The target is a Suppressor of fused-like domain-containing protein from an unclassified Methylosinus.

Target sequence: MIPSEVVTFFRSTIEATWPHTPVSWPNEQPFDPAGGAYLALTFPMFYETLASFGSPGSSYLAGEGAAHIELLTPLGAGLDDASAPWQTRLMTLVALLRPKTFANGLGNTFDVASFHESVEDSYFVRSLAIPYEFQRFG

Starting binder: SAELARQAAEVPHIEMLPPPEGEPARLLHEFQRLRRRIRRGEGDEDDLEELRRLAEELRPVMRENFERYRAER

Computed backbone of the complex, before any changes:
């Protein structure tokens, strides 16, 4: 189960700072971009292990995972141009997502772990993974 | 279709850390491409079947790759 604090951090940051496209959110109905550019947020992995023993109810659980962010733009848009500088827009958002501490110190994000570009169907796709950790007591 | 997109959402999304090379990278990128295509309503039943197959093939590879990554850090 992906911690809700992790999802909230990424979603609220994107909602507050990304005006350029519609966004496909995790756990929502199928998304129809109608041929337009869009951003997608997903959480493909989360692993949690017992990191230390404590008193009952104070054992430390260390979790790690990655958020996956994908920007899809119609073919012909390129990496950047004066009217739609997609690469710059994406990197501006990414700079607000990492490195960050969130959830009162329980969560941290790190440098982008992967970046991939491809041409797929009618889209140019820029996809990246932002690693995070999240601690909780159980 | 909307039904296929809903069924694709039930297939867990997959990423690998660190980024893979070679055949695992090819399979991962094809999985991700199909998932995106189906989720936006553009796929067909054959695409969904392939997505499920790739998910099964990739899941153990993803776990092993991450365990090596952690051991080497």
């Amino acid at each position: 189960m992906i911690p809700s604090e992790v999802v909230t951090f990424f979603r609220s940051t994107i909602e507050a700072t990304w005006p350029h496209t519609p966004v496909s959110w995790p756990n929502e109905q199928p998304f129809d971009p109608a041929g337009g550019a869009y951003l997608a947020l997903t959480f493909p992995m989360f692993y949690e292990t017992l990191a230390s023993f404590g008193s009952p109810g104070s054992s430390y659980l260390a979790g790690e995972g990655a958020a996956h962010i994908e920007l899809l733009t119609p073919l012909g848009a390129g990496l950047d141009d004066a009217s739609a500088p997609w690469q710059t827009r994406l990197m501006t958002l990414v700079a607000l997502l990492r490195p960050k501490t969130f959830a009162n110190g329980l969560g941290n994000t790190f440098d982008v772990a992967s970046f991939h570009e491809s041409v797929e169907d009618s889209y140019f796709v820029r996809s990246l993974a932002i690693p995070y950790e999240f601690q909780r007591f159980g | 279709s909307a039904e296929l997109a809903r069924q694709a959402a039930e297939v867990p999304h997959i990423e690998m850390l660190p980024p893979p090379e070679g055949e695992p990278a090819r399979l991962l990128h094809e999985f991700q491409r199909l998932r995106r295509r189906i989720r936006r309503g553009e796929g067909d039943e054959d695409d969904l079947e392939e997505l499920r197959r790739l998910a099964e093939e990739l899941r153990p590879v993803m776990r092993e790759n991450f365990e090596r990554y952690r051991a080497e850090r």

All structures and outcomes here are computed, and none has been measured by experiment.

## Trial 1: positions 19 and 66

If we make p.Pro19Arg/p.Phe66Met in the binder, do we lose affinity? No, predicted affinity is about the same. The binder shifts, its loop residue 19 trading the target's Ala113 and Ser114 for His116. In helix 3, Met66 keeps the target's Tyr47 and gains Phe46, but leaves Met45 and Glu64. The starting design remains the reference, our best so far.

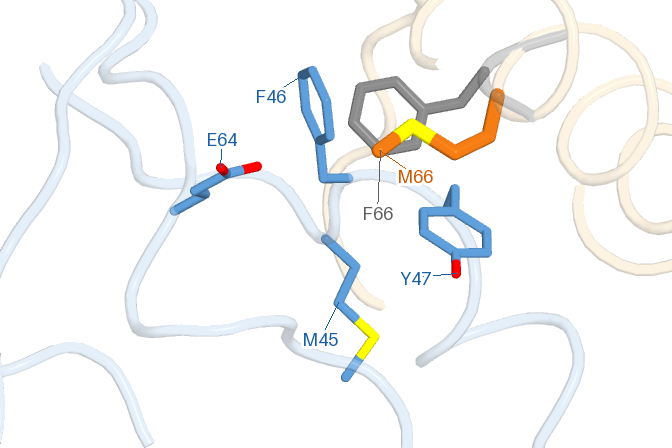
Close-up of p.Phe66Met by the target's Met45, Phe46, Tyr47 and Glu64, with the old side chain gray, the new one orange and target residues blue. Throughout, dashed lines are the polar contacts of just the one model drawn; the description keeps to bonds found in a majority of the models.

## Trial 2: position 17

How does binding shift, if at all, with p.Leu17Phe? The prediction falls sharply. Leu17, in the binder's loop, rests against the target's Met45 and Ala113, whereas the variant cannot be placed reliably. A rigid ring may be too bulky here.

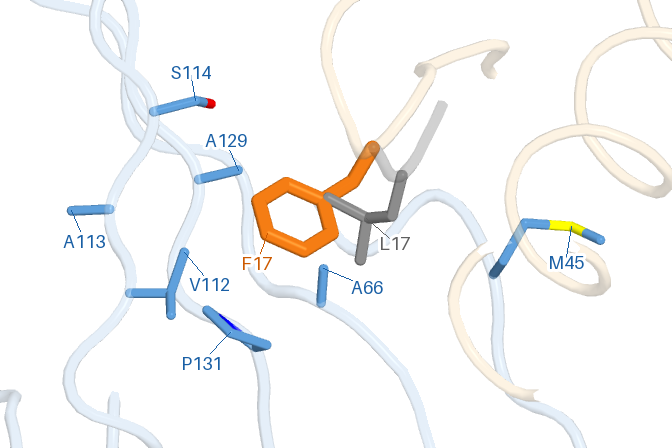
p.Leu17Phe near the target's Met45, Ala113 and Pro131.

## Trial 3: position 33

Would we expect p.Arg33Phe to bind less well than the reference? Yes, much weaker binding is expected. Arg33 in helix 2 touches the target's Glu120 and forms a salt bridge with Asp121. No dependable binding mode emerges with phenylalanine, which probably suits this acidic patch poorly.

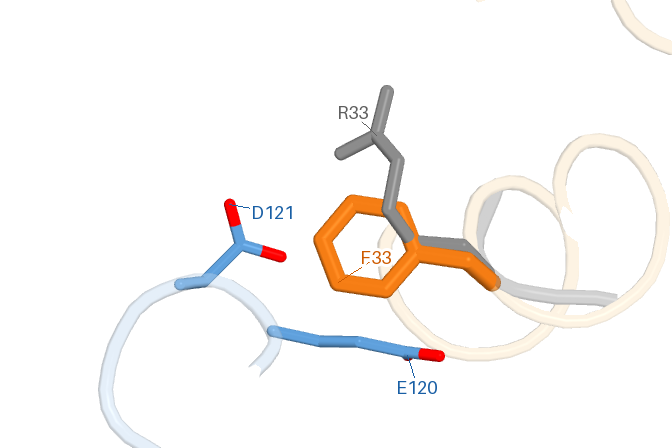
p.Arg33Phe, overlaid on the earlier pose, by the target's Glu120 and Asp121.

## Trial 4: positions 2 and 66

Does p.Ala2Met/p.Phe66Tyr cost us affinity? No, we gain it, as modelled. In helix 1, Ala2 only grazes the target's Pro30, while the longer Met2 lies along Pro30, Phe31 and Asp32. Tyr66 keeps the target's Tyr47 but gives up Met45 and Glu64. The added coverage by helix 1 may explain the gain, though neither mutation is tested alone. Both enter the reference.

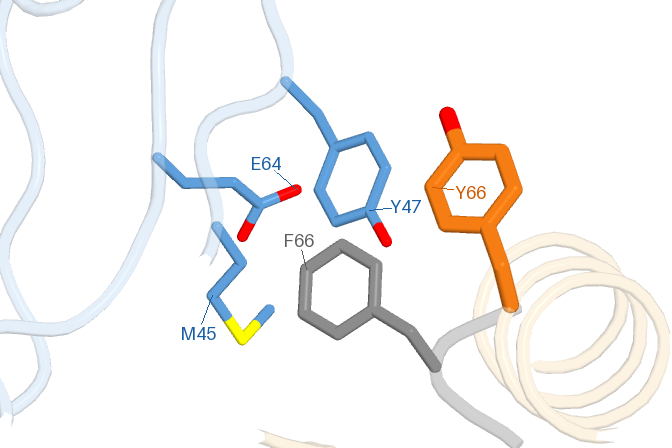
p.Phe66Tyr beside the target's Met45, Tyr47 and Glu64.

## Trial 5: position 62

Which way, if any, does p.Met62Glu move binding? Upward, in the prediction. Met62 in helix 3 has no lasting contact with the target, but Glu62 leans against its Tyr47 and hydrogen-bonds to it, as a carboxylate can with a tyrosine hydroxyl. The binder's Tyr66 also gains a hydrogen bond to the target's Glu64. These links plausibly steady the helix, and Glu62 is carried forward.

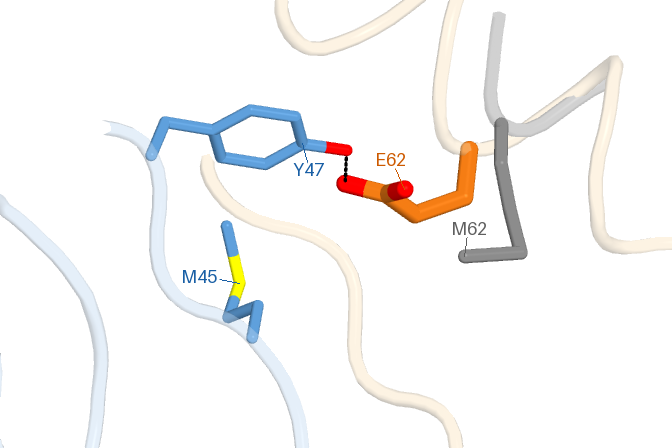
p.Met62Glu beside the target's Met45 and Tyr47.

## Trial 6: position 36

Should we anticipate weaker binding from p.Arg36Lys? Yes, the computed loss is large. Arg36 in helix 2 forms salt bridges with the target's Glu70 and Glu120 and touches Leu72 and Val125. Lysine keeps the bridges but loses Val125. Charge alone seems insufficient: arginine's longer reach and flat tip may fit these strands better.

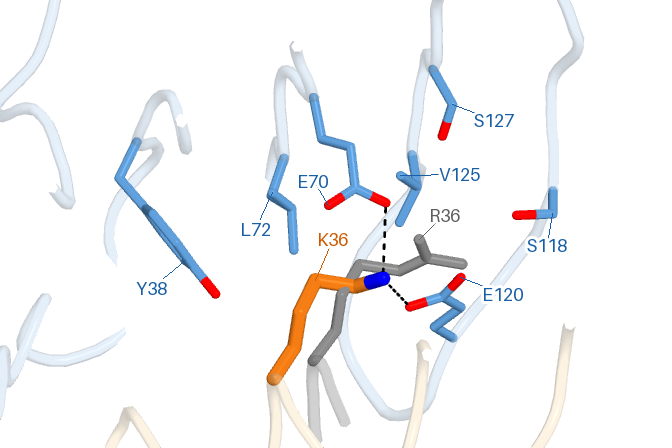
p.Arg36Lys among the target's Glu70, Leu72, Glu120 and Val125.

## Trial 7: positions 33, 36 and 69

If we make p.Arg33Leu/p.Arg36Asp/p.Tyr69Phe, do we lose affinity? Yes, predicted affinity falls steeply, and the binder's placement becomes uncertain. Both arginines leave the acidic patch, and Asp36 would face the target's Glu70 and Glu120 with a like charge. Tyr69 in helix 3 only brushes the target's Glu64, so repulsion is the likelier cause, though nothing isolates it.

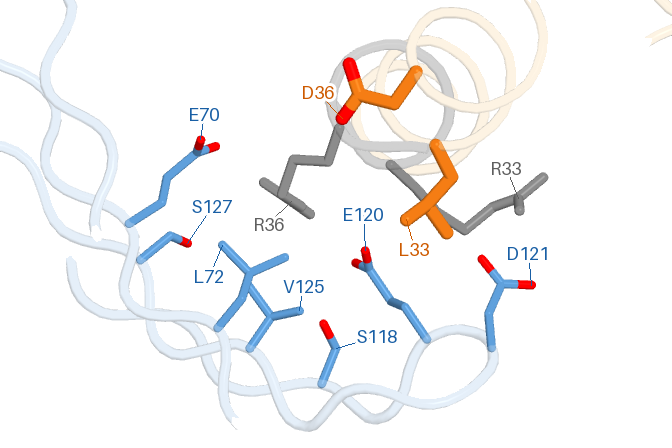
p.Arg33Leu/p.Arg36Asp, overlaid on the earlier pose, by the target's Glu70, Glu120 and Asp121.

## Trial 8: positions 9 and 13

How does binding respond to p.Ala9Arg/p.His13Asn? It is predicted to drop far. Ala9 in helix 1 sits against the target's Pro30, while Arg9 contacts Asn27 instead. In the loop, His13 hydrogen-bonds to the target's His68 and Glu70, and Asn13 bonds to Thr42 in their place. Either change could be responsible.

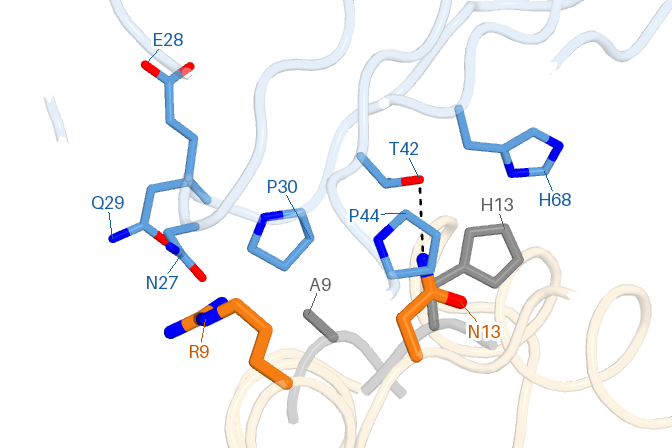
p.Ala9Arg/p.His13Asn near the target's Asn27, Pro30, Thr42 and His68.

## Trial 9: positions 9 and 17

Would we expect p.Ala9Arg/p.Leu17Phe to trail the reference? Yes, far weaker binding is expected. Arg9 stays on the target's Pro30 this time. Leu17 now nestles among the target's Met45, Ala66, Ala113 and Pro131, but Phe17 retains only Pro131, suggesting a poor fit to that nonpolar patch.

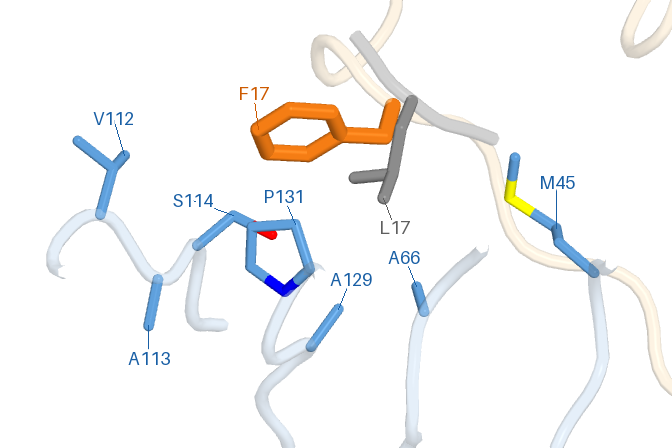
p.Leu17Phe by the target's Met45, Ala66, Ala113 and Pro131.

## Trial 10: positions 13 and 17

Do we give up affinity with p.His13Asn/p.Leu17Phe? Yes, modelled affinity falls. Asn13 hydrogen-bonds to the target's Thr42 and His68, while Phe17 meets Ser114 and Pro131 and abandons the rest of leucine's patch. The loss is milder than in either pairing with Arg9, hinting that arginine is a burden there.

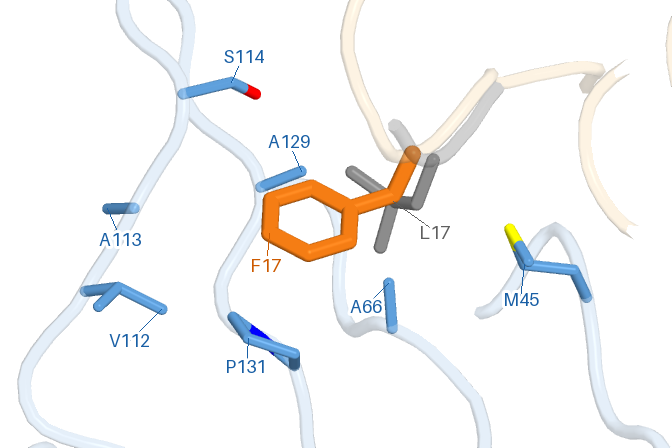
p.Leu17Phe with the target's Met45, Ser114 and Pro131.

## Trial 11: positions 35 and 62

What happens to binding with p.Arg35Ala/p.Glu62Asp? The prediction shifts strongly downward. Ala35 in helix 2 loses arginine's faint touch on the target's Thr42. Asp62 still hydrogen-bonds to the target's Tyr47 but no longer lies against it, perhaps because it is shorter. The two effects cannot be separated.

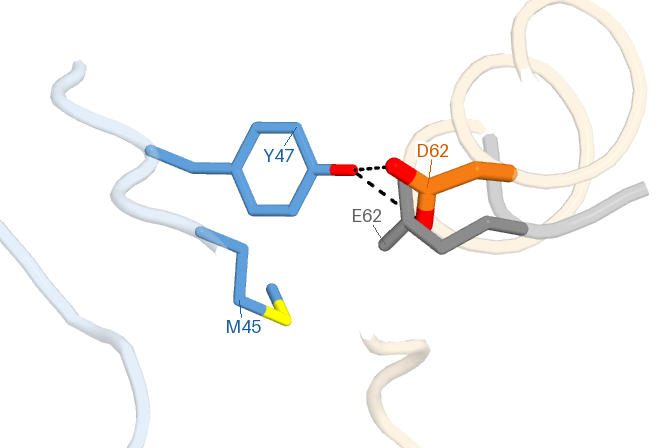
p.Glu62Asp beside the target's Met45 and Tyr47.

## Trial 12: position 14

Should p.Ile14Met bind less well than the reference? Yes, much weaker binding is anticipated, with no trustworthy placement. Ile14 in the loop only skims the target's Pro44, so its contacts do not explain this. Its branched side chain might help shape the loop.

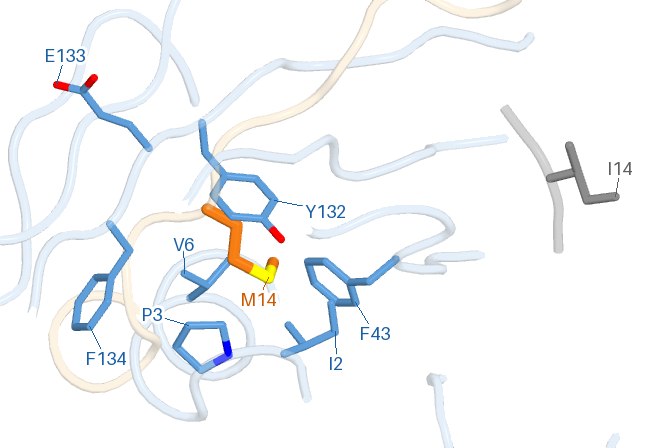
p.Ile14Met, overlaid on the earlier pose, with the target's Phe43, Tyr132 and Phe134.

## Trial 13: position 17

If we make p.Leu17Phe alone in the current reference, do we lose affinity? Yes, predicted affinity falls. Phe17 keeps the target's Met45, Ala66 and Ala113 but swaps Pro131 for Ala129. The ring can reach the patch, yet leucine's shape apparently matches it better. This mutation could account for the loss in trial 10.

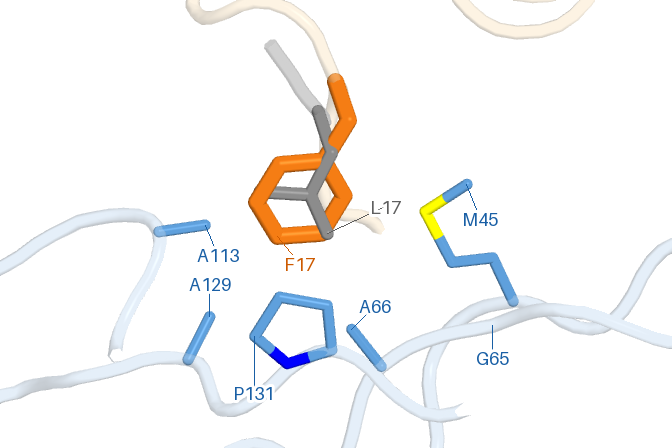
p.Leu17Phe among the target's Met45, Ala66, Ala129 and Pro131.

## Trial 14: positions 15 and 66

Does binding shift with p.Glu15His/p.Tyr66Lys? It shifts far downward, as computed. In the loop, His15 keeps the target's Pro44 and exchanges Ala129 for His68. Lys66 stays on the target's Tyr47 but loses tyrosine's hydrogen bond to Glu64, and no salt bridge replaces it. The binder's Leu17 also loses part of its patch, so the cause may be shared.

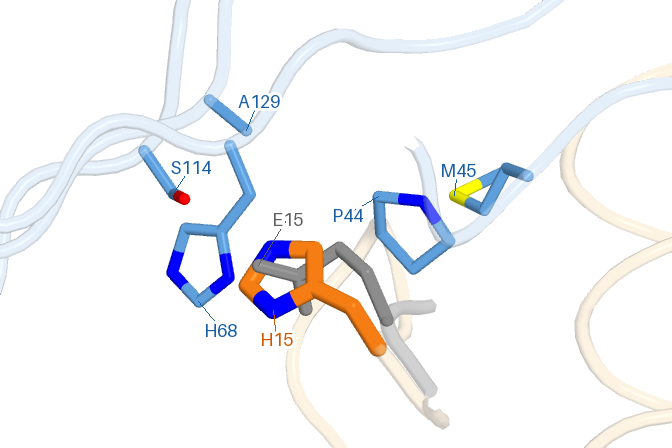
p.Glu15His near the target's Pro44, His68 and Ala129.

## Trial 15: positions 5 and 6

Would we anticipate poorer binding from p.Ala5Leu/p.Arg6Gln? Yes, the predicted decline is large. Leu5 touches the target's Pro30 as alanine does, but Gln6 loses arginine's contact with it. The binder's Met2 also leaves the target's Phe31 and Asp32, suggesting that one or both mutations unseat helix 1.

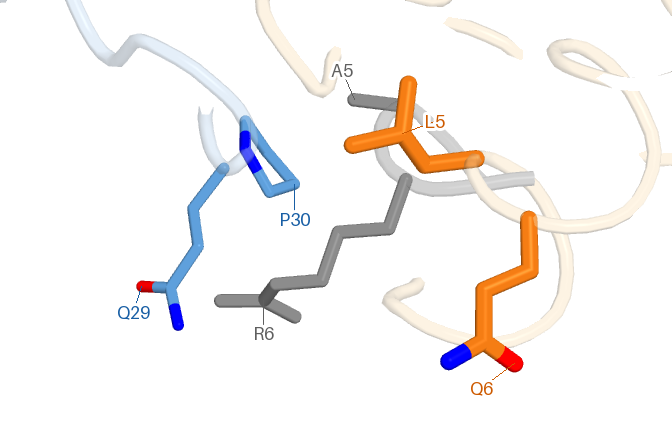
p.Ala5Leu/p.Arg6Gln by the target's Gln29 and Pro30.

## Trial 16: positions 13, 15 and 29

Does p.His13Asn/p.Glu15Val/p.His29Asn cost affinity? No, we are predicted to gain it. Asn13 hydrogen-bonds to the target's Thr42 and His68, and the binder's Arg35 forms a salt bridge with Glu70, histidine's former partner. Val15 leaves the target's Ala129 and nestles against Pro44, Met45 and His68, a spot that may prefer a compact nonpolar group to a charge. In helix 2, Asn29 retains little of histidine's contact with the target's His116. No mutation can take sole credit, and all three join the reference.

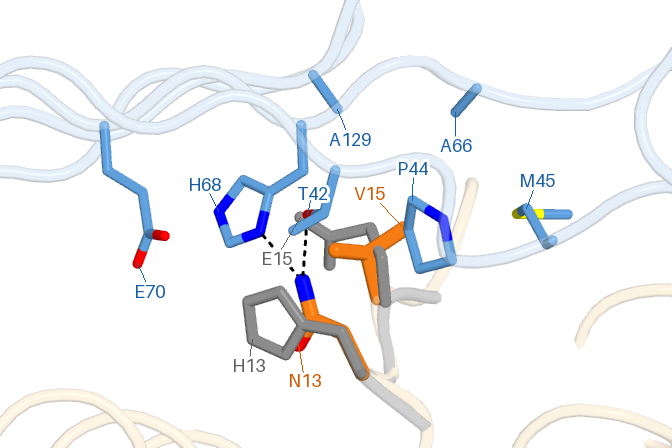
p.His13Asn/p.Glu15Val near the target's Thr42, Pro44, Met45 and His68.

## Trial 17: positions 15 and 35

Where does p.Val15Phe/p.Arg35Met take binding? Sharply downward, in the prediction. Phe15 adds the target's Ala129 to valine's contacts, but the binder's Asn13 loses its hydrogen bonds, perhaps crowded by the ring. Uncharged Met35 also forfeits the salt bridge to the target's Glu70. Either could drive the loss.

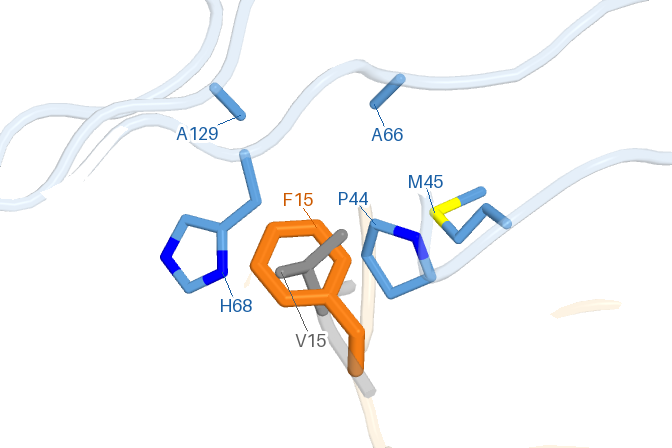
p.Val15Phe by the target's Pro44, Met45, His68 and Ala129.

## What this target wants

The best design comes from trial 16 and is predicted to bind far better than the start. It carries p.Ala2Met/p.His13Asn/p.Glu15Val/p.His29Asn/p.Met62Glu/p.Phe66Tyr.

Final binder: SMELARQAAEVPNIVMLPPPEGEPARLLNEFQRLRRRIRRGEGDEDDLEELRRLAEELRPVERENYERYRAER

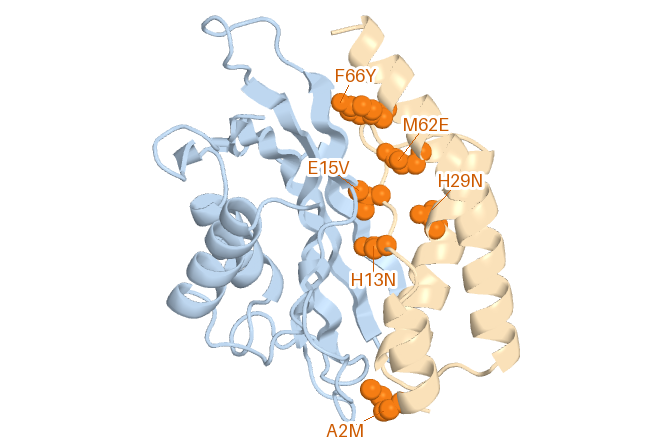
The final complex, with the target pale blue, the binder pale orange and side chains that differ from the start as orange spheres.

The predictions favor arginines on helix 2, facing the target's Glu70, Glu120 and Asp121. Arg33 and Arg36 have the most direct support, while Arg35, Arg37 and Arg40 supply further salt bridges. In the binder's loop, they favor medium-sized nonpolar residues: Ile14, Val15 by the target's Pro44, and Leu17 among its Met45, Ala66, Ala113 and Pro131. Alongside these, Asn13 hydrogen-bonds to the target's Thr42 and His68.

On helix 1, the favored combination is Met2, Arg6 and small residues at 5 and 9, covering the target's Pro30 loop. On helix 3, Glu62 and Tyr66 combine close contact with hydrogen bonds to the target's Tyr47 and Glu64.

The predictions argue against phenylalanine at binder positions 17 and 33, methionine at 14, and even lysine at 36. On evidence from combined mutations only, they also discourage an acid at 36, arginine at 9, rings at 15 and a shorter side chain at 62.